Substitutions in a minibinder against a Marinobacter phospholipid transport protein

The target, a phospholipid transport system transporter-binding protein from Marinobacter (possibly one domain of it): MALAAAATAEVIQDGPVLRVRGVLDVAGAMAVRASGEALIRAGSGPLTIDLGESPVAHSAALSLFLCWQRCAQSQQRPLNFVEVGESLRSLASLSGVDHYLSGFTAESH

The starting binder, 77 residues long: QERDAQVRQLENFFRTLYNDVFSQGGDPSIIRPFRKLVLQLAKEIAKTYGKEIVKRIADFLAEDFGIDPEAIERVLQ

Predicted complex (target, then binder):
């Protein structure tokens, strides 16, 4: 029964959206980093990272997103994060990295 | 032996993060916030995998990420 749970986090492309599933702790972030970067390099135009199926807040996730953001920037692809949970947003704000990850700040008029 | 493999995987993860953020034309204004994030990540690793693993990568964190050694010591307390 529990053997199927060996699968960790994954990233799946659905057109212009990259959907993240699973827990982005240290192991999860390590599991998806290269796959996400490959998807970012494989296309062009804006991408959206949907975090709705990855609700747990970990600093490893933020580190991963900075890597993906830098990769997208090097490819001149705008990257936006959606479905960012409140706990994850708070972690990003405490570190000051929220300003480098589009979609992590709620500030707007 | 298995702990050595975990240390190597963590070192590779941190090295990849460093290379992606700092060494290829990264925006220098992110360096201070990223260092804070690395310290929080080290705390999570210490809680999950034990303080010994953080101790084994401490020189790497200080040397390559520029993390204050005293801040690393506080994480291990």
């Amino acid at each position: 029964m529990a053997l199927a749970a060996a699968a960790t986090a994954e990233v799946i492309q659905d057109g212009p959206v990259l959907r993240v599933r699973g827990v982005l702790d240290v192991a999860g972030a390590m599991a998806v980093r290269a796959s996400g970067e490959a998807l970012i390099r494989a296309g062009s135009g804006p991408l959206t990272i949907d975090l709705g199926e990855s609700p747990v807040a970990h600093s490893a996730a933020l580190s991963l997103f900075l890597c993906w953001q830098r990769c997208a920037q090097s490819q001149q692809r705008p990257l936006n994060f959606v479905e960012v949970g409140e706990s994850l947003r708070s972690l990003a704000s405490l570190s000051g990295v929220d300003h480098y990850l589009s979609g992590f700040t709620a500030e707007s008029h | 032996q298995e702990r050595d493999a975990q240390v190597r995987q963590l070192e590779n993860f941190f090295r990849t993060l460093y290379n992606d953020v700092f060494s290829q034309g990264g925006d220098p204004s992110i360096i201070r916030p990223f260092r804070k994030l690395v310290l929080q990540l080290a705390k999570e690793i210490a809680k999950t995998y034990g303080k010994e693993i953080v101790k084994r990568i401490a020189d790497f964190l200080a040397e390559d990420f520029g993390i204050d050694p005293e801040a690393i010591e506080r994480v291990l307390q």

The site was mostly helical. Binder helix 1 lay against target Val26, Ala29, Met30, Arg33, Ser63 and Cys67, while helix 2 covered a target stretch from His58 to Leu66 and another from Gly96 to Tyr100. All structures and binding effects described here were computed, and none was measured. A script made each variant by substituting residues in the template, meaning the best binder up to that point.

1. The first variant combined p.Gly26Asp, p.Ile30Glu, p.Gln40Ser and p.Glu44Ser. Ile30 had rested against target Leu66 and Tyr100, and Glu44 had hydrogen-bonded to target Ser59. Gly26 and Gln40 had only grazed the target. Predicted binding was about level with the template, which was retained. Asp26 and Glu30 found no lasting partners, but Ser40 bonded to target Ser59, Ser44 bonded to target His58, and binder Val21 reached target Leu66 and Tyr100. Gains and losses may have cancelled.

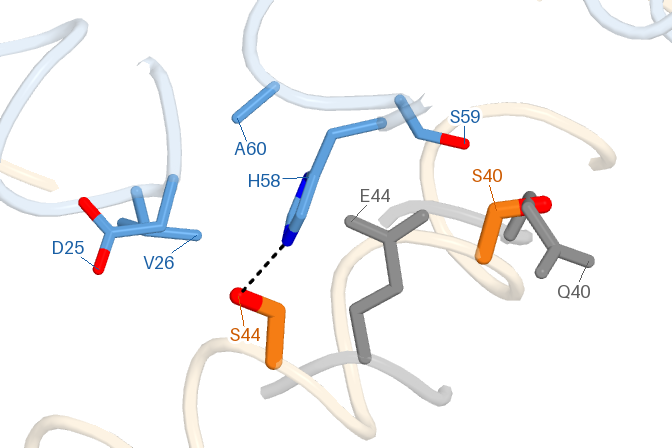
p.Glu44Ser and p.Gln40Ser near target His58, Ser59 and Ala60, with old side chains gray, new ones orange and target residues blue. Each close-up shows one of several predicted models, with close polar atoms joined by dashes; the description keeps to bonds found in a majority of the models.

2. Next came p.Phe13Gln, p.Ile30Met and p.Leu37Ile. Phe13 had covered target Ala29 and Met30, Ile30 had met target Leu66 and Tyr100, and Leu37 had nestled among target Ser59, Leu62, Ser63 and Val97. The set weakened predicted binding and was dropped. The binder could not be placed reliably, so its new contacts were unknown. Losing an aromatic ring or moving leucine's branch toward the backbone could each have spoiled the nonpolar fit.

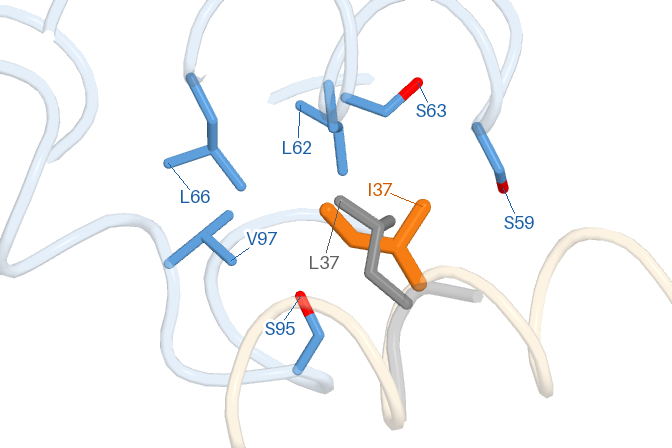
p.Leu37Ile among target Ser59, Leu62, Ser63 and Val97.

3. This variant carried p.Asn12Asp, p.Asn19Arg, p.Pro33Ala and p.Phe34Val. Neither asparagine had a regular partner, while Pro33 had touched target Gly96 and Phe34 target Leu66. In the computational screen, the combination was predicted to strengthen binding, and it became the template. Asp12 formed a salt bridge with target Arg33, and binder Phe13 extended its contacts to target Arg33 and Leu64. Ala33 stayed against target Gly96, Val34 only brushed target Leu66, and Arg19 remained free. The charge pair may have helped, as may removing a proline from helix 2, but neither was tested alone.

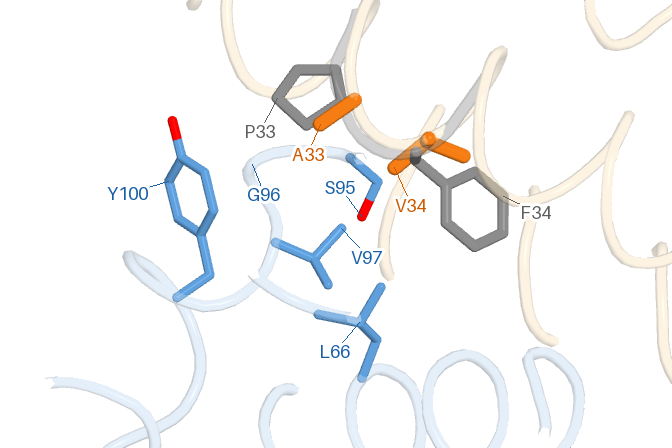
p.Pro33Ala and p.Phe34Val near target Leu66, Gly96 and Tyr100.

4. The substitutions p.Asp12Phe and p.Gln24Asn replaced the salt-bridge partner of target Arg33 and a glutamine hydrogen-bonded to target Arg70. With this pair, predicted binding got much worse, and the template stood. No dependable model of the complex emerged. Phenylalanine cannot form a salt bridge, and the shorter asparagine may have fallen short of the target, but their shares of the loss could not be separated.

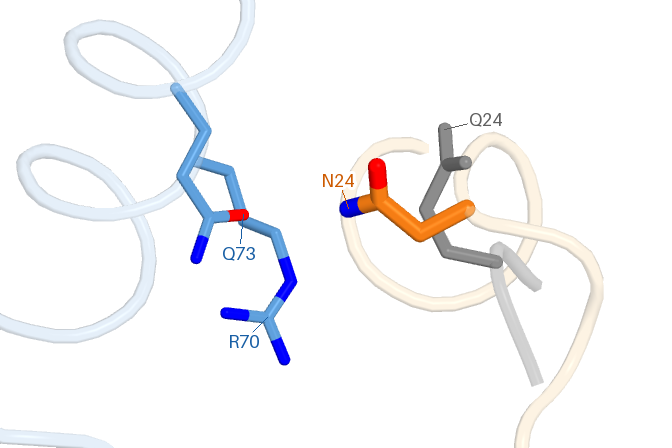
p.Gln24Asn beside target Arg70 and Gln73.

5. Helix 2 received p.Leu37Phe and p.Gln40Tyr. Leu37 had sat against target Ser59, Leu62 and Ser63, and Gln40 had skimmed target Ser59. Carrying both, the binder formed a predicted interaction far weaker than the template's, so neither was kept. Its position on the target was uncertain. Two aromatic rings a helical turn apart may have crowded this part of the site.

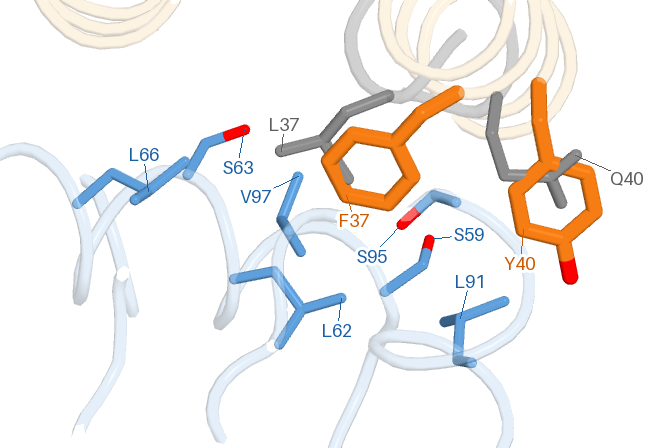
p.Leu37Phe and p.Gln40Tyr facing target Ser59, Leu62, Ser63 and Leu91.

6. Here p.Asp20Val accompanied p.Lys55Arg. Asp20 had contacted target Arg70, with a backbone hydrogen bond, but also lay near the negative target Glu37. Lys55, in helix 3, had no partner on the target. Predicted binding went up, and both substitutions entered the template. Val20 settled against target Leu66 and Arg70, binder Arg19 and Ser23 also reached target Arg70, and binder Tyr49 met target Met30. Since Arg55 stayed out of the interface, the likelier explanation was that valine exchanged charge repulsion for nonpolar contact.

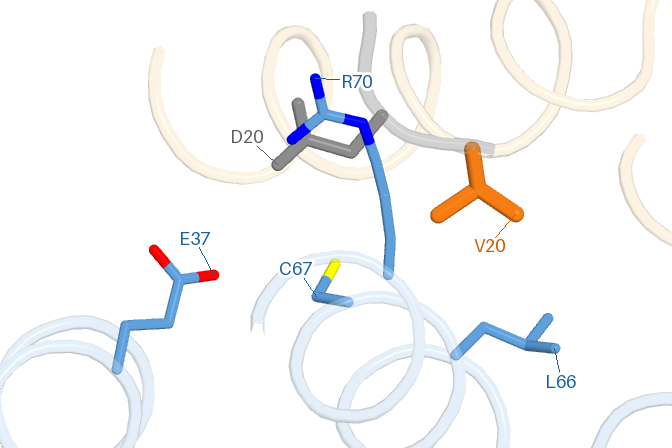
p.Asp20Val with target Glu37, Leu66, Cys67 and Arg70.

7. The next pair was p.Leu17Val and p.Gln40Lys. Leu17 had spanned target Ser63, Leu66 and Cys67, whereas Gln40 made only glancing contact with target Ser59. These substitutions greatly weakened modelled binding and were discarded. Val17 kept target Ser63 and Cys67 but lost Leu66, and Lys40 leaned against target Leu91. Valine was probably too short to fill leucine's place, although a charge beside a nonpolar residue may also have been costly.

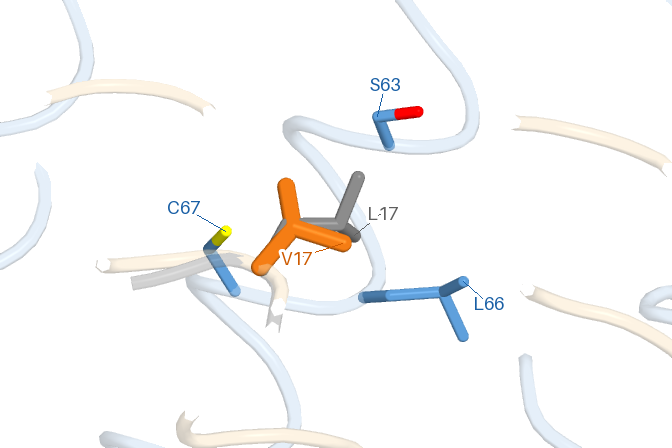
p.Leu17Val against target Ser63, Leu66 and Cys67.

8. This variant combined p.Asp12Ser, p.Thr16Ile, p.Val20Leu and p.Asp27Leu. Asp12 and Thr16 had made a salt bridge and a hydrogen bond, respectively, with target Arg33. Val20 had touched target Leu66 and Arg70, and Asp27 had hydrogen-bonded to target Tyr100. The screen predicted weaker binding, so the template was unchanged. Ser12 and Leu27 were disengaged, Ile16 touched target Arg33 and Cys67 without a hydrogen bond, and Leu20 traded target Leu66 for Cys67. The added nonpolar bulk apparently did not repay the lost polar interactions.

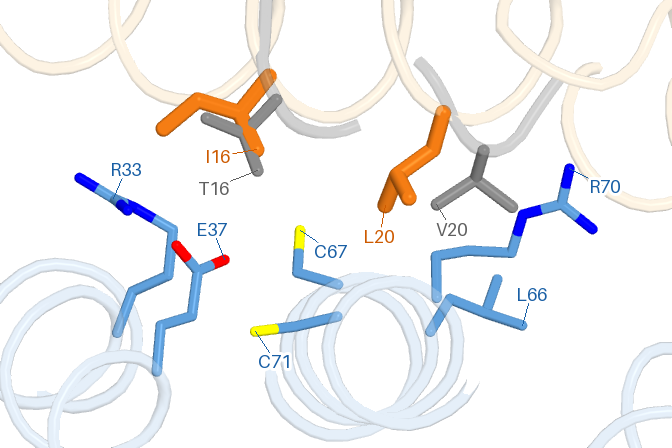
p.Thr16Ile and p.Val20Leu near target Arg33, Leu66, Cys67 and Arg70.

9. Then came p.Leu17Ile, p.Val34Lys, p.Lys36Ile and p.Leu37Phe. Leu17 had contacted target Ser63, Leu66 and Cys67, and Leu37 target Ser59, Leu62 and Ser95. Val34 had lightly touched target Leu66, and Lys36 target Leu94 and Ser95. Computed binding got worse, and the set was left behind. Lys34 hydrogen-bonded to target Tyr100 and Phe37 spread onto target Ser63 and Leu66, but Ile36 lost touch and Ile17 retained only target Ser63. Phenylalanine could thus be accommodated at 37, though its broader contact may not have offset the poorer fit at 17.

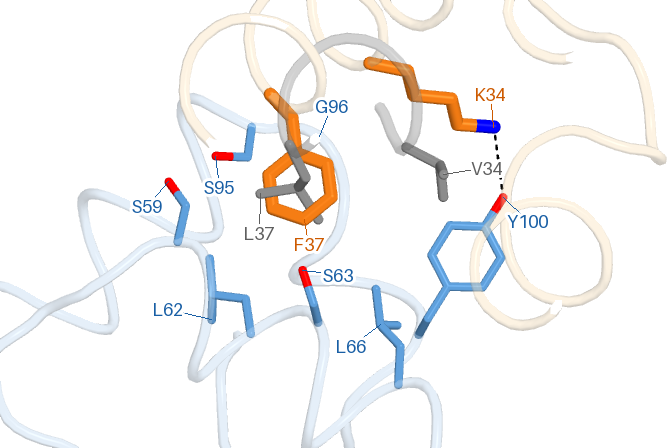
p.Leu37Phe and p.Val34Lys with target Ser59, Leu62, Leu66 and Tyr100.

10. The substitution p.Glu2Ala altered an unengaged residue near the N-terminus, and p.Leu41Val shortened one lying on target Ser59 and Ala60. Carrying them, the binder was predicted to interact more strongly than the template, which it replaced. Ala2 remained unengaged, Val41 touched only target Ser59, and binder Glu44 gained contact with the same serine. A smaller side chain may have let helix 2 sit more snugly against these small target residues.

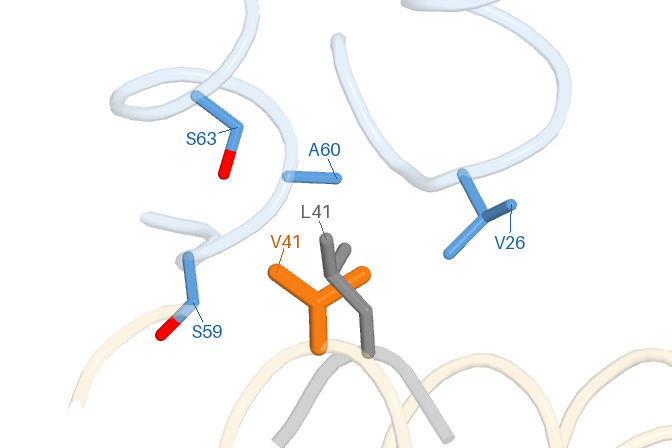
p.Leu41Val near target Val26, Ser59 and Ala60.

11. This variant introduced p.Gln24Val, p.Lys36Arg, p.Gln40Leu and p.Tyr49His. Gln24 had hydrogen-bonded to target Gln73, and Lys36 to the backbone of target Leu94. Gln40 had grazed target Ser59, and Tyr49 had covered target Val26 and Met30. Predicted binding fell steeply, and nothing was carried forward. Val24 just brushed target Tyr100, Arg36 bonded to the backbone of target Ser95, and His49 disengaged. Leu40 pressed against target Ser59, while binder Glu44 lost its hydrogen bonds to the backbone of target Ser59 and Ala60. Leucine may have displaced the glutamate, and losing the tyrosine contact could have added to the cost.

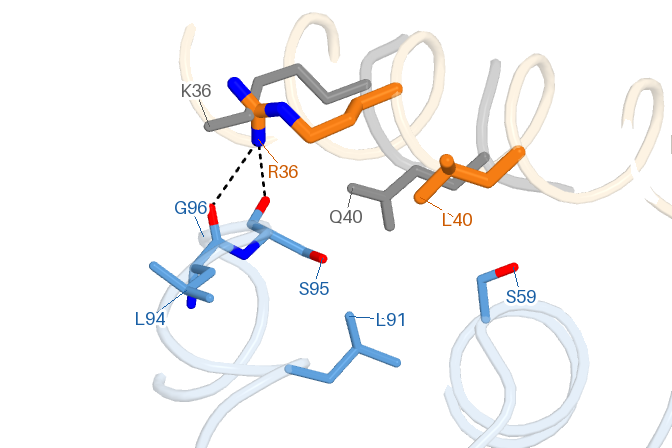
p.Lys36Arg and p.Gln40Leu near target Ser59, Leu94 and Ser95.

12. A single substitution, p.Phe22Glu, changed a helix 1 residue that had no persistent contact with the target. It strengthened predicted binding and joined the template. Glu22 made no such contact either, so the interface did not explain the gain. Glutamate generally suits an exposed helical position better than phenylalanine, which may have mattered here.

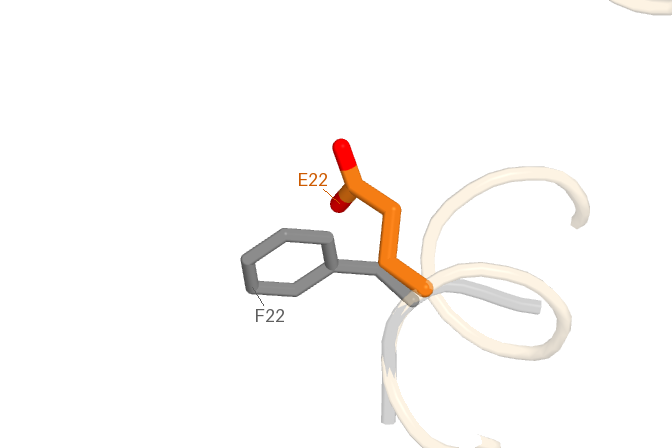
p.Phe22Glu, with no target residue near enough to be drawn.

13. Next were p.Arg3Thr, p.Thr16Ala and p.Ile30Phe. Arg3 had been free of the target, Thr16 had lain against target Arg33 and Cys67, and Ile30 against target Tyr100. The screen predicted stronger binding, making this the template. Thr3 stayed free, Ala16 kept target Arg33, and Phe30 bridged target Leu66 and Tyr100. The ring plausibly filled that nonpolar patch better, and alanine favors helices, but neither effect was isolated. Binder Asp12 lost its salt bridge to target Arg33, showing that a predicted gain did not require it.

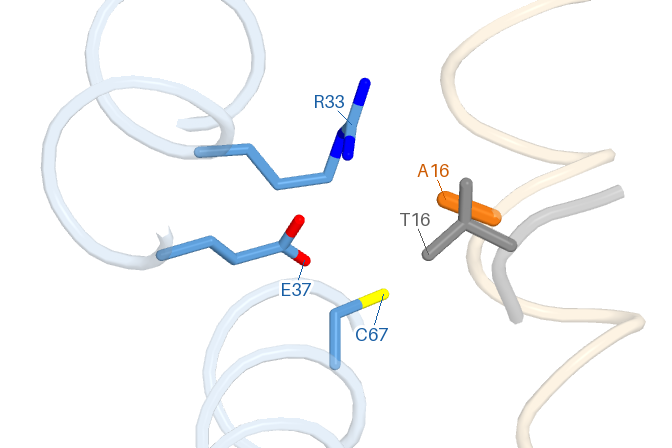
p.Thr16Ala near target Arg33, Glu37 and Cys67.

14. On its own, p.Leu17Thr replaced the leucine resting against target Ser63 and Leu66. Predicted binding got worse, so leucine stayed. Thr17 hydrogen-bonded to target Ser63 but no longer reached Leu66. Valine and isoleucine, which also branch next to the backbone, had lost the same contact. The position therefore seemed to need leucine's shape and reach more than a hydrogen bond.

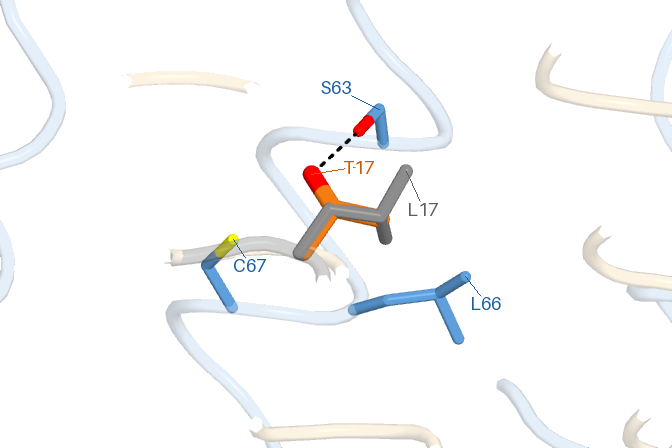
p.Leu17Thr beside target Ser63, Leu66 and Cys67.

15. This variant paired p.Gln9Ser, at a residue touching target Met30, with p.Ile67Leu, in a loop that did not engage the target. The binder's modelled interaction roughly matched that of the template, and the pair was not adopted. Ser9 still touched target Met30 and Leu67 remained uninvolved, suggesting that this contact did not need a long side chain.

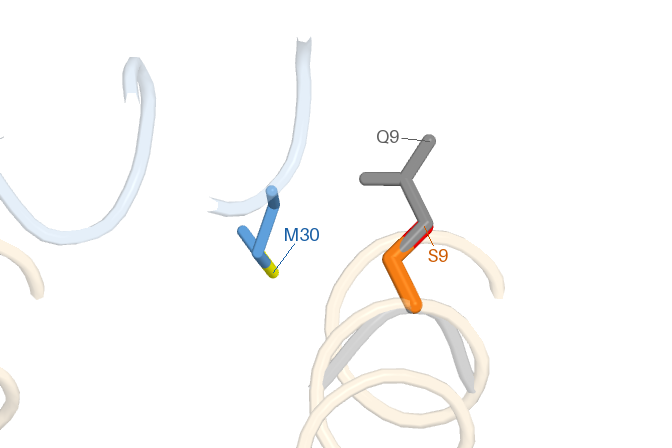
p.Gln9Ser next to target Met30.

16. The substitution p.Gln6Ala shortened a helix 1 residue with no stable partner on the target. Predicted binding was essentially flat, and the template was retained. Ala6 touched target Leu3, but this small contact near the chain's end apparently added little.

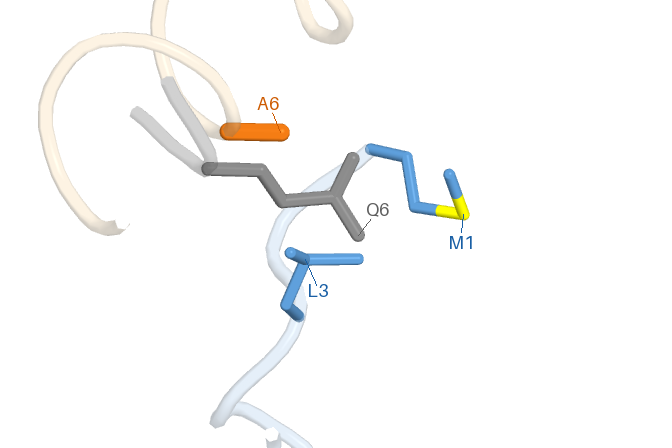
p.Gln6Ala near target Met1 and Leu3.

The best design was variant 13, which accumulated the substitutions of variants 3, 6, 10, 12 and 13. It had a confidently modelled interface and was predicted to bind far better than the starting binder.

Its sequence: QATDAQVRQLEDFFRALYRVVESQGGDPSFIRAVRKLVLQVAKEIAKTYGKEIVRRIADFLAEDFGIDPEAIERVLQ

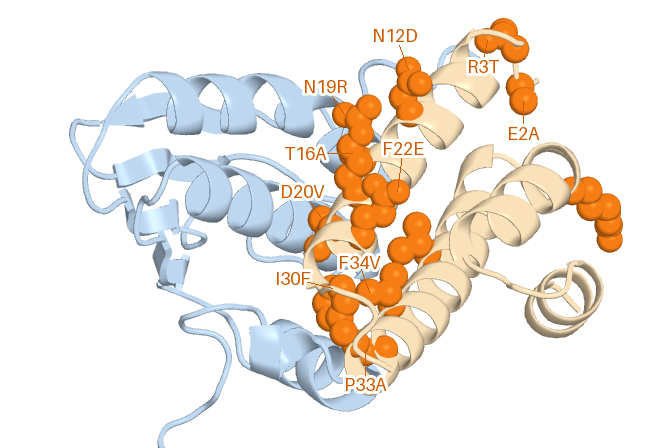
The final complex, with the target pale blue, the binder pale orange and side chains that differ from the start shown as orange spheres.

The predictions favored a largely nonpolar binding face. On binder helix 1, Phe13 covered target Ala29, Met30 and Arg33, Leu17 reached target Ser63 and Leu66, and an uncharged Val20 met target Leu66, Cys67 and Arg70. On helix 2, the favored arrangement put an aromatic Phe30 against target Leu66 and Tyr100, and Leu37 against target Leu62 and Val97. Compact side chains suited binder positions 16, 33 and 41. Binder Glu44 supplied hydrogen bonds to the backbone of target Ser59 and Ala60, although a variant with serine there held level.

The predictions argued against side chains branched next to the backbone at binder position 17 and against phenylalanine at 22, the only positions tested singly with a clear effect. More tentatively, because the evidence came from combinations, they disfavored aspartate at 20 near target Glu37, replacing Phe13 or Leu37, and tyrosine, lysine or leucine at 40, where the polar glutamine and serine were tolerated.